User: The target is a DUF736 domain-containing protein from Nitrobacteraceae.

Target sequence: MIIGNFTYDKKADTYAGDITTLTFQRGEVQIRPAEKTGAAKEPDYRIVTQTPNGTVEFGAAWDRKSEAGKSFLSVQIDDPALGEPLNAALFVTENGKGATLIWSRYKKKTVSD

Starting binder: NNNPYDISDELFEFFLQALRRQLAQFQATLADGRGLSGARRRQLRAQIRQTQFAIRLFEEEVRIRRARRARANQ

Predicted structure:
Amino acid sequence: MIIGNFTYDKKADTYAGDITTLTFQRGEVQIRPAEKTGAAKEPDYRIVTQTPNGTVEFGAAWDRKSEAGKSFLSVQIDDPALGEPLNAALFVTENGKGATLIWSRYKKKTVSD
Amino acid sequence: NNNPYDISDELFEFFLQALRRQLAQFQATLADGRGLSGARRRQLRAQIRQTQFAIRLFEEEVRIRRARRARANQ
Repeated sequence: MIIGNFTYDKKADTYAGDITTLTFQRGEVQIRPAEKTGAAKEPDYRIVTQTPNGTVEFGAAWDRKSEAGKSFLSVQIDDPALGEPLNAALFVTENGKGATLIWSRYKKKTVSD
Repeated sequence: NNNPYDISDELFEFFLQALRRQLAQFQATLADGRGLSGARRRQLRAQIRQTQFAIRLFEEEVRIRRARRARANQ
């Protein structure tokens, strides 16, 4: 399901938008370039929002390529209030100026627990 | 070994099913129409268009993944 809508600022390489689920509603969400430290597999983006106490980081994203050849972001969002991390995908919109965040519950059915 | 964000064939299928269900819900809400403001109608049409586009993207991805599996069974 679509749980977020973002606009993309190509100059800043930043996505700005909102995330809304039943229990998680955040405006002023930014997916912005991560500071590079040189570590392998470090995230390409950090996911932040604004709070009265300032900017709070609550997720990360990685550049990926689908089998259809589409670039997308693999997204992970986590917060102490979440029972487990949210795993989602961010794909470009039709006009190429934004992206949609898509989530599915599939991972909760792992029986190896 | 794998990136924990590597999306499986099965998860892409499930994404597509969830998007189709969400589209049907938006379309039903718009078709009922009762109590909808003009602003809400415009938002709902935008959501429908956006969901339809996402479905087309995921249908292509699923088609390619299914074709890969079919070749492997040959």

Model: Every structure and every effect on binding here is a computed prediction, not a measurement.

User: In the binder's second helix, Leu57 packs on target Phe91, and Ile64 on target Glu67 and Ala68. How do Leu57→His and Ile64→Asp together affect complex formation?

Model: It is predicted to be strongly disfavoured, with no reliable pose. Both substitutions replace hydrophobic packing groups with polar ones, and aspartate may repel target Glu67, but their effects cannot be separated.

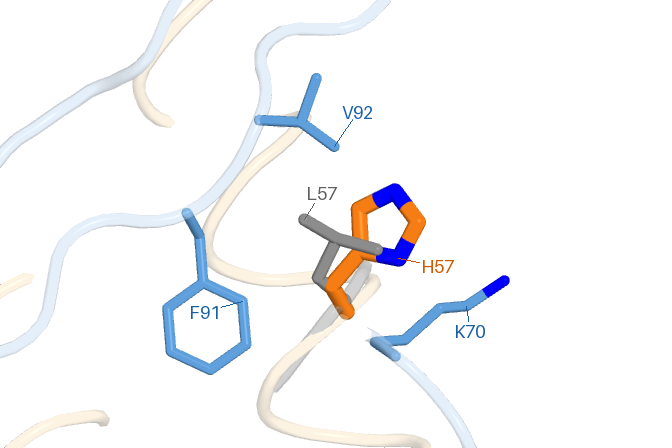
Leu57→His, overlaid on the earlier pose, near target Lys70, Phe91 and Val92, with the old side chain gray, the new one orange and target residues blue. Each close-up shows one of several predicted models, with close polar atoms joined by dashes; only those that persist from model to model count as bonds in the text.

User: First-helix Gln22 packs on target Met1 and Ile2 and hydrogen-bonds to Ile2's backbone. Second-helix Gln50 bonds to target Asn5 and packs on Thr100. Would Gln22→Thr with Gln50→Thr improve on the baseline, still the starting binder?

Model: No, a predicted setback. Thr22 keeps only the Ile2 packing, and Thr50 moves to target Thr93. Binder Arg49 loses its salt bridge to target Glu94, and binder Leu57 leaves Phe91. Threonine may be too short for glutamine's hydrogen bonds.

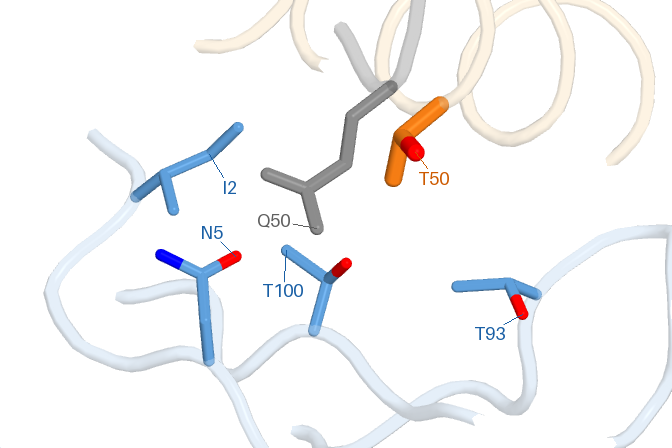
Gln50→Thr with target Ile2, Asn5, Thr93 and Thr100.

User: First-helix Glu10 packs on target Tyr106. Is Glu10→Ile predicted to be an improvement?

Model: No, a large step backward, with no dependable pose. A branched hydrophobic side chain may suit this spot poorly, though one packing contact hardly explains so large an effect.

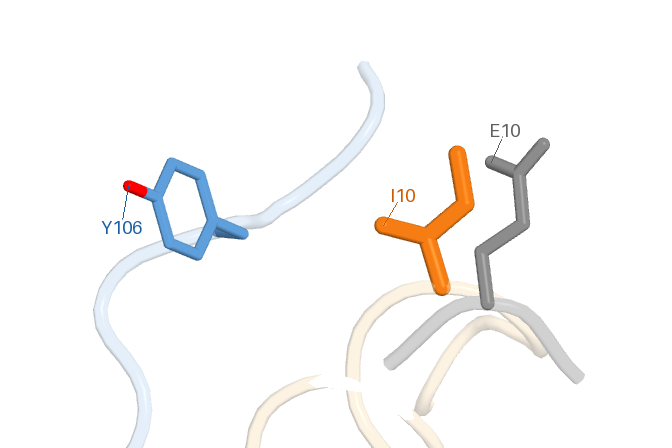
Glu10→Ile beside target Tyr106.

User: What does Gln50→Glu do to complex formation, given the glutamine's contacts with target Asn5 and Thr100?

Model: Binding is predicted to be favoured, and this becomes the baseline. Glu50 trades those contacts for packing on target Thr93, and binder Arg49 loses its salt bridge to target Glu94. The contacts don't explain the gain.

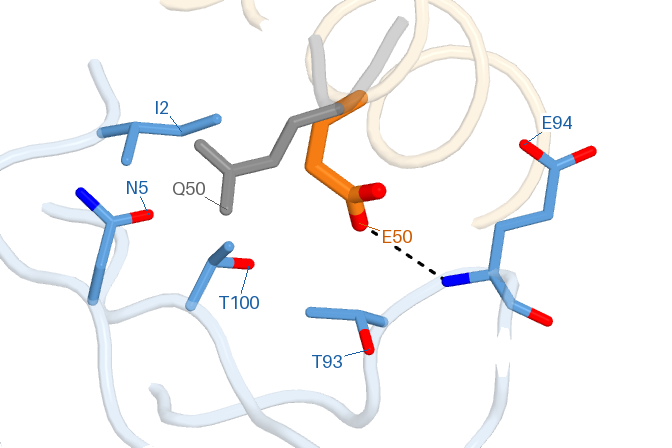
Gln50→Glu among target Ile2, Asn5, Thr93, Glu94 and Thr100.

User: Asn1, in the binder's opening loop, just grazes target Lys108. Would swapping in Asn1→Arg help?

Model: No, a predicted setback. Arg1 finds no stable partner. Binder Pro4 leaves target Gln76, and binder Tyr5's backbone hydrogen bond switches from target Arg64 to Ser74, suggesting that the substitution unsettles the loop.

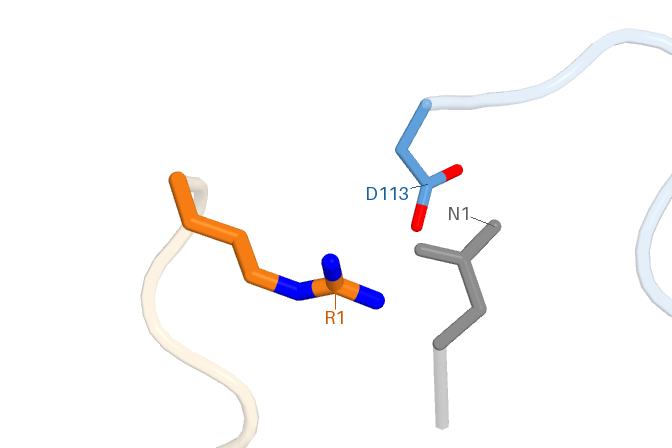
Asn1→Arg and target Asp113, with the old binder overlaid on the new pose.

User: Second-helix Phe53 rests on target Thr93 and Glu94. Is Phe53→His expected to beat the baseline?

Model: No, a step backward. His53 touches the same residues, while binder Pro4 loses target Gln76. The smaller, more polar ring may pack less well.

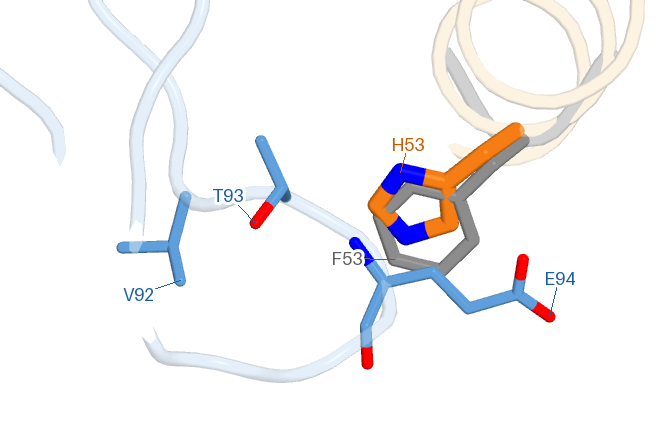
Phe53→His beside target Val92, Thr93 and Glu94.

User: Second-helix Glu61 packs on target Ser66 and Glu67, hydrogen-bonding to Ser66 and the backbone of Glu67 and Ala68. What is the forecast for Glu61→Arg?

Model: Complex formation is predicted to be heavily disfavoured, and no trustworthy pose emerges. A carboxylate can accept hydrogen bonds from this loop's backbone amides, whereas arginine's side chain is a donor and probably cannot substitute.

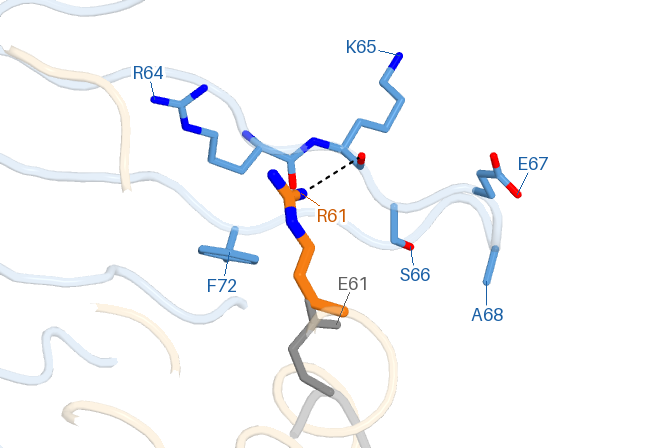
Glu61→Arg by target Arg64 through Ala68 and Phe72.

User: First-helix Phe15 lies against target Ala88, Ala89, Ile102, Trp103 and Ser104. Would Phe15→Gln make a better binder?

Model: No, a major predicted setback, with the binder's placement left uncertain. This largely hydrophobic patch probably needs a broad nonpolar ring more than a flexible amide.

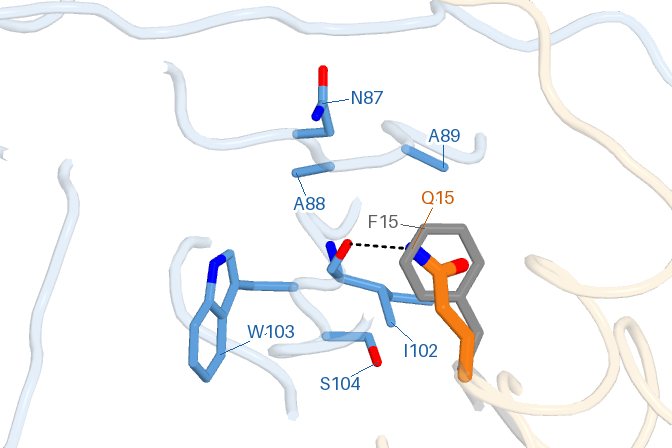
Phe15→Gln over target Asn87 through Ala89 and Ile102 through Ser104.

User: Is Phe15→Ala, on that same patch, predicted to be an improvement?

Model: No, a large step backward. Ala15 only brushes target Ile102 and Ser104, and binder Pro4 and Tyr5 lose contacts with target Ser74, Gln76 and Arg64. Being nonpolar seems insufficient without the ring's bulk.

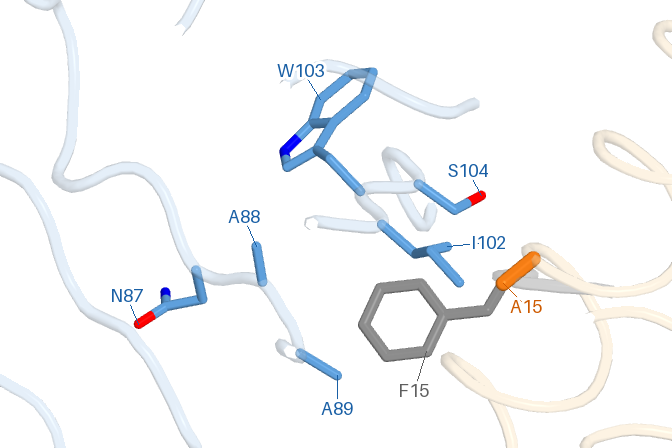
Phe15→Ala over target Asn87 through Ala89 and Ile102 through Ser104.

User: First-helix Ala18 packs on target Met1. How does Ala18→Leu affect the complex?

Model: Its formation is predicted to be strongly disfavoured, without a credible pose. There may be too little room for leucine between the helix and the target.

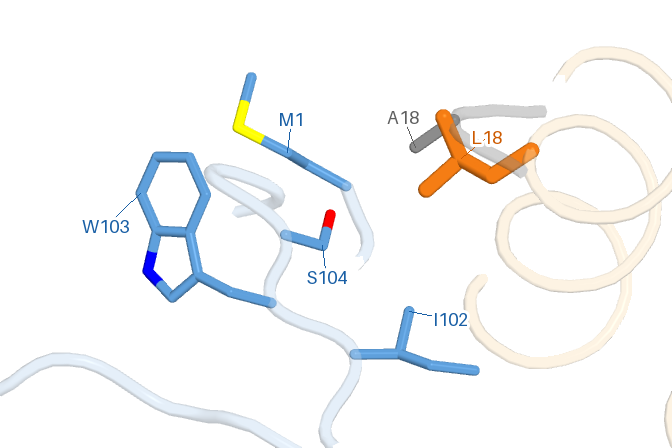
Ala18→Leu near target Met1, Ile102, Trp103 and Ser104.

User: Binder Glu10 touches target Tyr106, and binder Leu57 target Phe91. Would Glu10→Gln with Leu57→Ile improve on the baseline?

Model: No, a severe predicted setback. Both contacts survive, and Ile57 adds target Lys70. However, binder Tyr5 and Phe14 lose backbone hydrogen bonds to target Arg64 and Ser104 respectively, and binder Phe15 leaves Ala88. These conservative changes may shift how the binder sits, but neither is isolated.

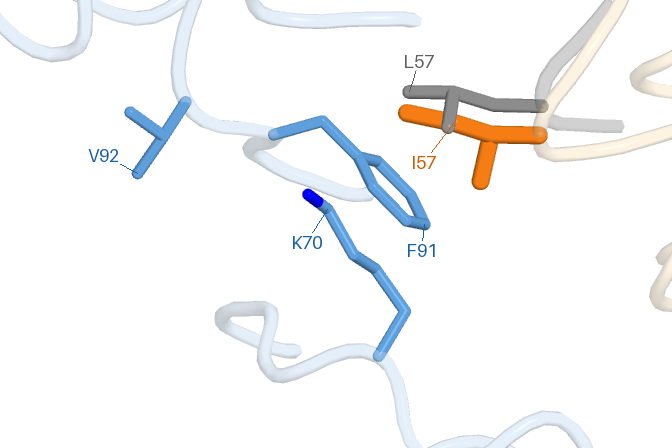
Leu57→Ile with target Lys70, Phe91 and Val92.

User: First-helix Phe14 packs on target Tyr106 and makes a backbone hydrogen bond with target Ser104. Is Phe14→Ser expected to do better?

Model: Yes, a predicted improvement, and it is carried forward. Ser14 still touches Tyr106 and hydrogen-bonds to Ser104, while binder Ala18 gains packing on Ser104. A small hydroxyl side chain may let the helix settle closer to this polar edge.

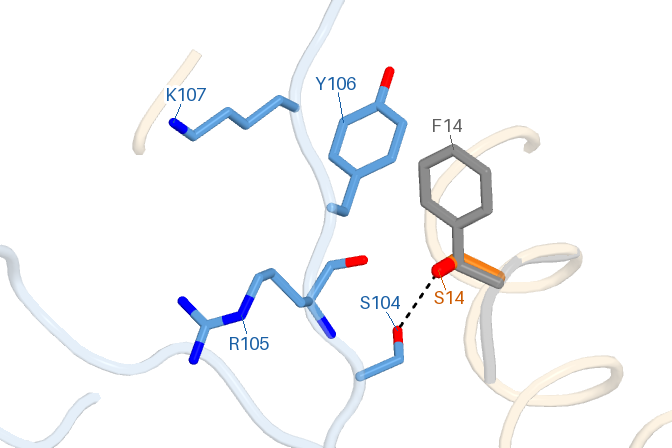
Phe14→Ser beside target Ser104, Arg105, Tyr106 and Lys107.

User: Binder loop residue Ile7 packs on target Phe72 and Ser74, and binder Ser14 engages Ser104 and Tyr106. What follows from Ile7→Ser with Ser14→Thr?

Model: Complex formation is predicted to be strongly disfavoured. Ser7 has no lasting contact, and Thr14 keeps the Ser104 bond but loses Tyr106. Binder Ser8 gains a bond to Tyr106, while binder Pro4 and Tyr5 lose target Trp62, Ser74 and Lys41. The loop may have lost a hydrophobic anchor, though threonine could contribute.

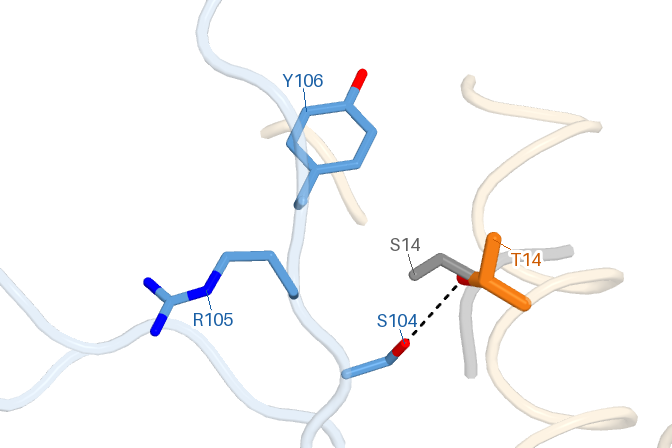
Ser14→Thr beside target Ser104, Arg105 and Tyr106.

User: Binder loop residue Asn2 lightly touches target Gln76, Pro85 and Asn87. Would Asn2→Ser help?

Model: No, a lateral change in the prediction, so the baseline stays. Ser2 makes no consistent contact, suggesting that those glancing interactions matter little.

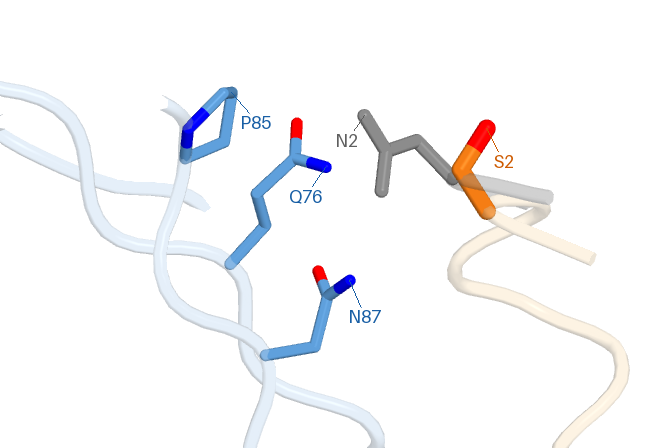
Asn2→Ser near target Gln76, Pro85 and Asn87.

User: Binder Gln22 packs on target Met1 and Ile2 and bonds to Ile2's backbone. Is Gln22→Trp predicted to be an improvement?

Model: No, a large step backward. Trp22 keeps the packing but, like threonine, loses the hydrogen bond. Binder Phe12, Ser14 and Ala18 also lose packing on target Phe91, Tyr106 and Ser104 respectively, so the bulky ring may displace the helix.

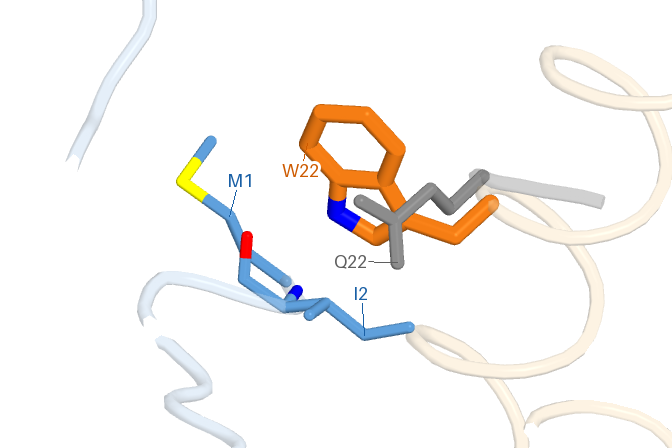
Gln22→Trp against target Met1 and Ile2.

User: Second-helix Arg56 forms a salt bridge with target Glu94, and binder Glu61 bonds to the target's Ser66–Ala68 stretch. How do Arg56→Ser and Glu61→Leu affect binding?

Model: It is predicted to be heavily disfavoured, with no convincing pose. Serine cannot form the salt bridge, and leucine's side chain cannot hydrogen-bond. This fits the earlier result at position 61, but leaves Arg56's importance unresolved.

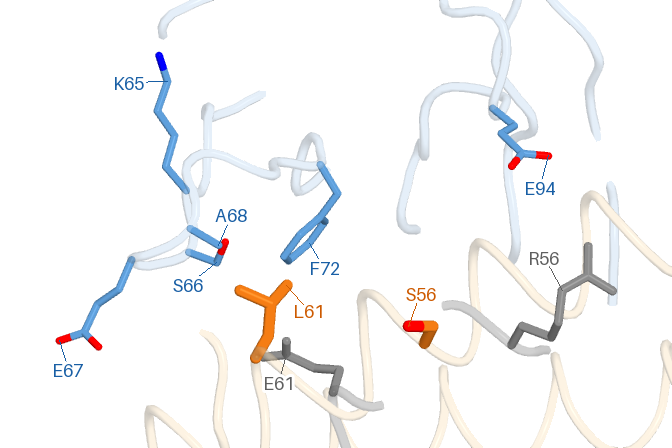
Glu61→Leu and Arg56→Ser with target Lys65 through Ala68, Phe72 and Glu94.

User: Binder Glu10 touches target Tyr106, and binder Phe15 covers the patch around target Ala89 and Ile102. Would Glu10→Asp with Phe15→Val improve matters?

Model: No, a major predicted setback, with no settled pose. Valine probably underfills the patch, as alanine does, although aspartate may share responsibility.

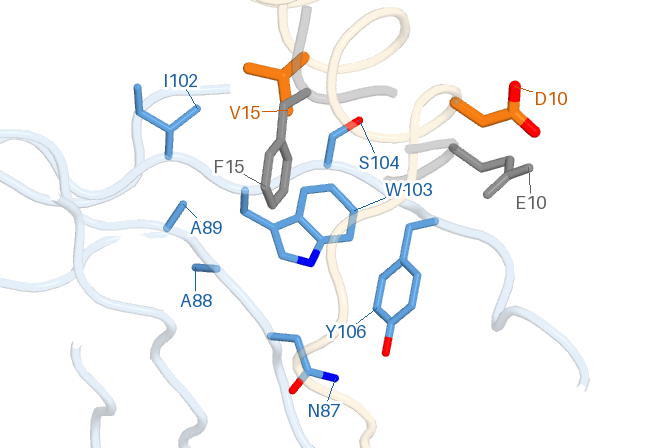
Phe15→Val and Glu10→Asp with target Asn87 through Ala89, Ile102 through Ser104 and Tyr106.

User: In the second helix, Ala54 scarcely reaches target Ile102, while Phe58 packs on target Phe91 and Ile102. Is Ala54→His with Phe58→Gln expected to beat the baseline?

Model: Yes, a predicted improvement, and both substitutions are kept. His54 packs on target Phe91, Thr100 and Ile102 and hydrogen-bonds to Thr100, while Gln58 retains only Phe91. Binder Ser14 gains a backbone bond with target Ser104, and binder Glu50 bonds to target Glu94's backbone. Binder Glu10 and Ser14 lose packing on Tyr106, and Ala18 on Ser104. Histidine may fill space that glutamine frees, but the gain belongs to the pair.

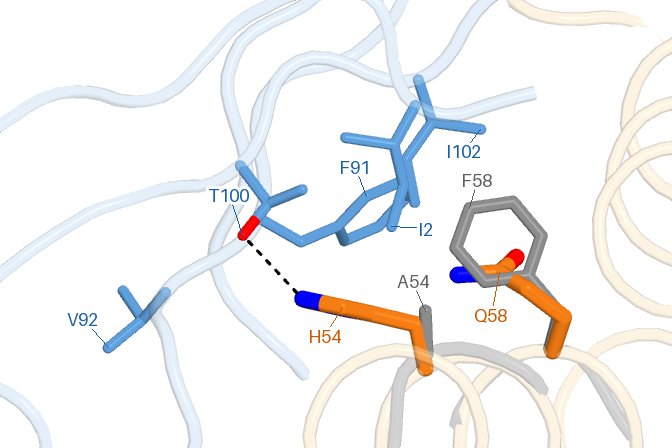
Ala54→His and Phe58→Gln among target Ile2, Phe91, Val92, Thr100 and Ile102.

User: Second-helix Arg68 packs on target Glu67 and forms a salt bridge with it. What does Arg68→Glu do to complex formation?

Model: It is predicted to be strongly disfavoured. Glu68 has no stable contact and the pose shifts. Binder Leu19 gains target Phe91 as binder Phe12 loses it, His54 bonds to target Val92's backbone, and Ser14 loses its bond to target Arg105's backbone. Charge repulsion from Glu67 is a likely cause.

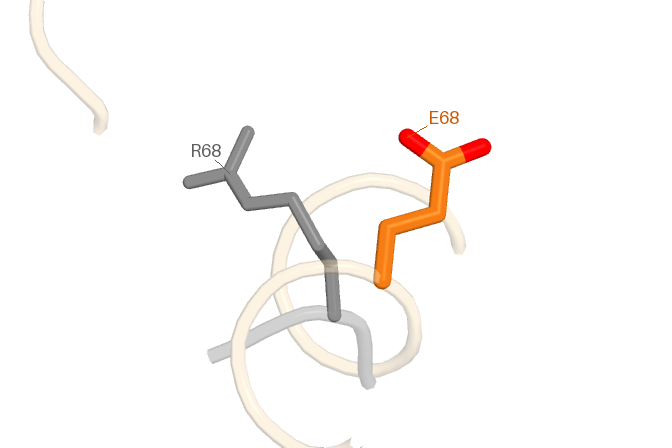
Arg68→Glu, with the old binder overlaid on the new pose and no target residue near enough to draw.

User: Which design comes out best, and what does this target want from a binder?

Model: The best carries Phe14→Ser, Gln50→Glu, Ala54→His and Phe58→Gln. Its predicted binding is far better than the start's, with a confidently modelled interface.

Final binder: NNNPYDISDELFESFLQALRRQLAQFQATLADGRGLSGARRRQLRAQIRETQFHIRLQEEEVRIRRARRARANQ

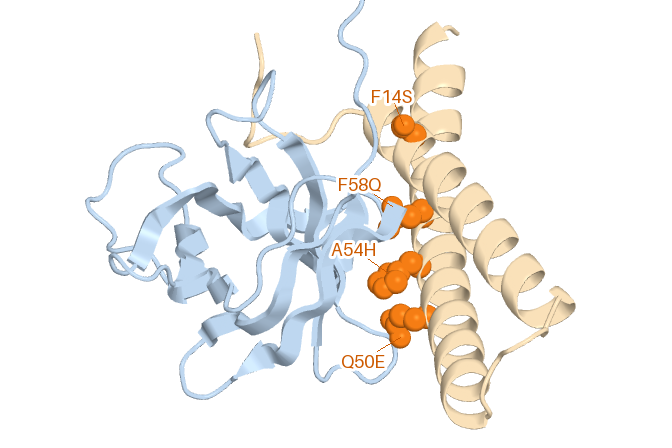
The final complex, with the target pale blue, the binder pale orange and the substituted side chains as orange spheres.

On the binder's first helix, the predictions favour a large aromatic at 15 against target Ala89 and Ile102 through Ser104. Around it they prefer small residues, serine at 14 and alanine at 18, plus glutamine at 22 to bond with target Ile2's backbone. Hydrophobic Ile7, Phe12 and Leu19 add packing on target Phe72, Phe91 and Ile2, though none is varied alone.

On the second helix, they favour glutamate at 50 and phenylalanine at 53 by target Thr93 and Glu94, and His54 paired with Gln58 over target Phe91. The target's Ser66–Ala68 stretch appears to want a hydrogen-bond acceptor at binder position 61 and a positive charge at 68.

The predictions argue against shrinking Phe15, adding bulk at 18 or 22, reversing the charge at 61 or 68, and placing arginine at 1. Glu10 and Leu57 also seem best retained, although the reason for Glu10 is unclear and Leu57 changes only alongside other residues.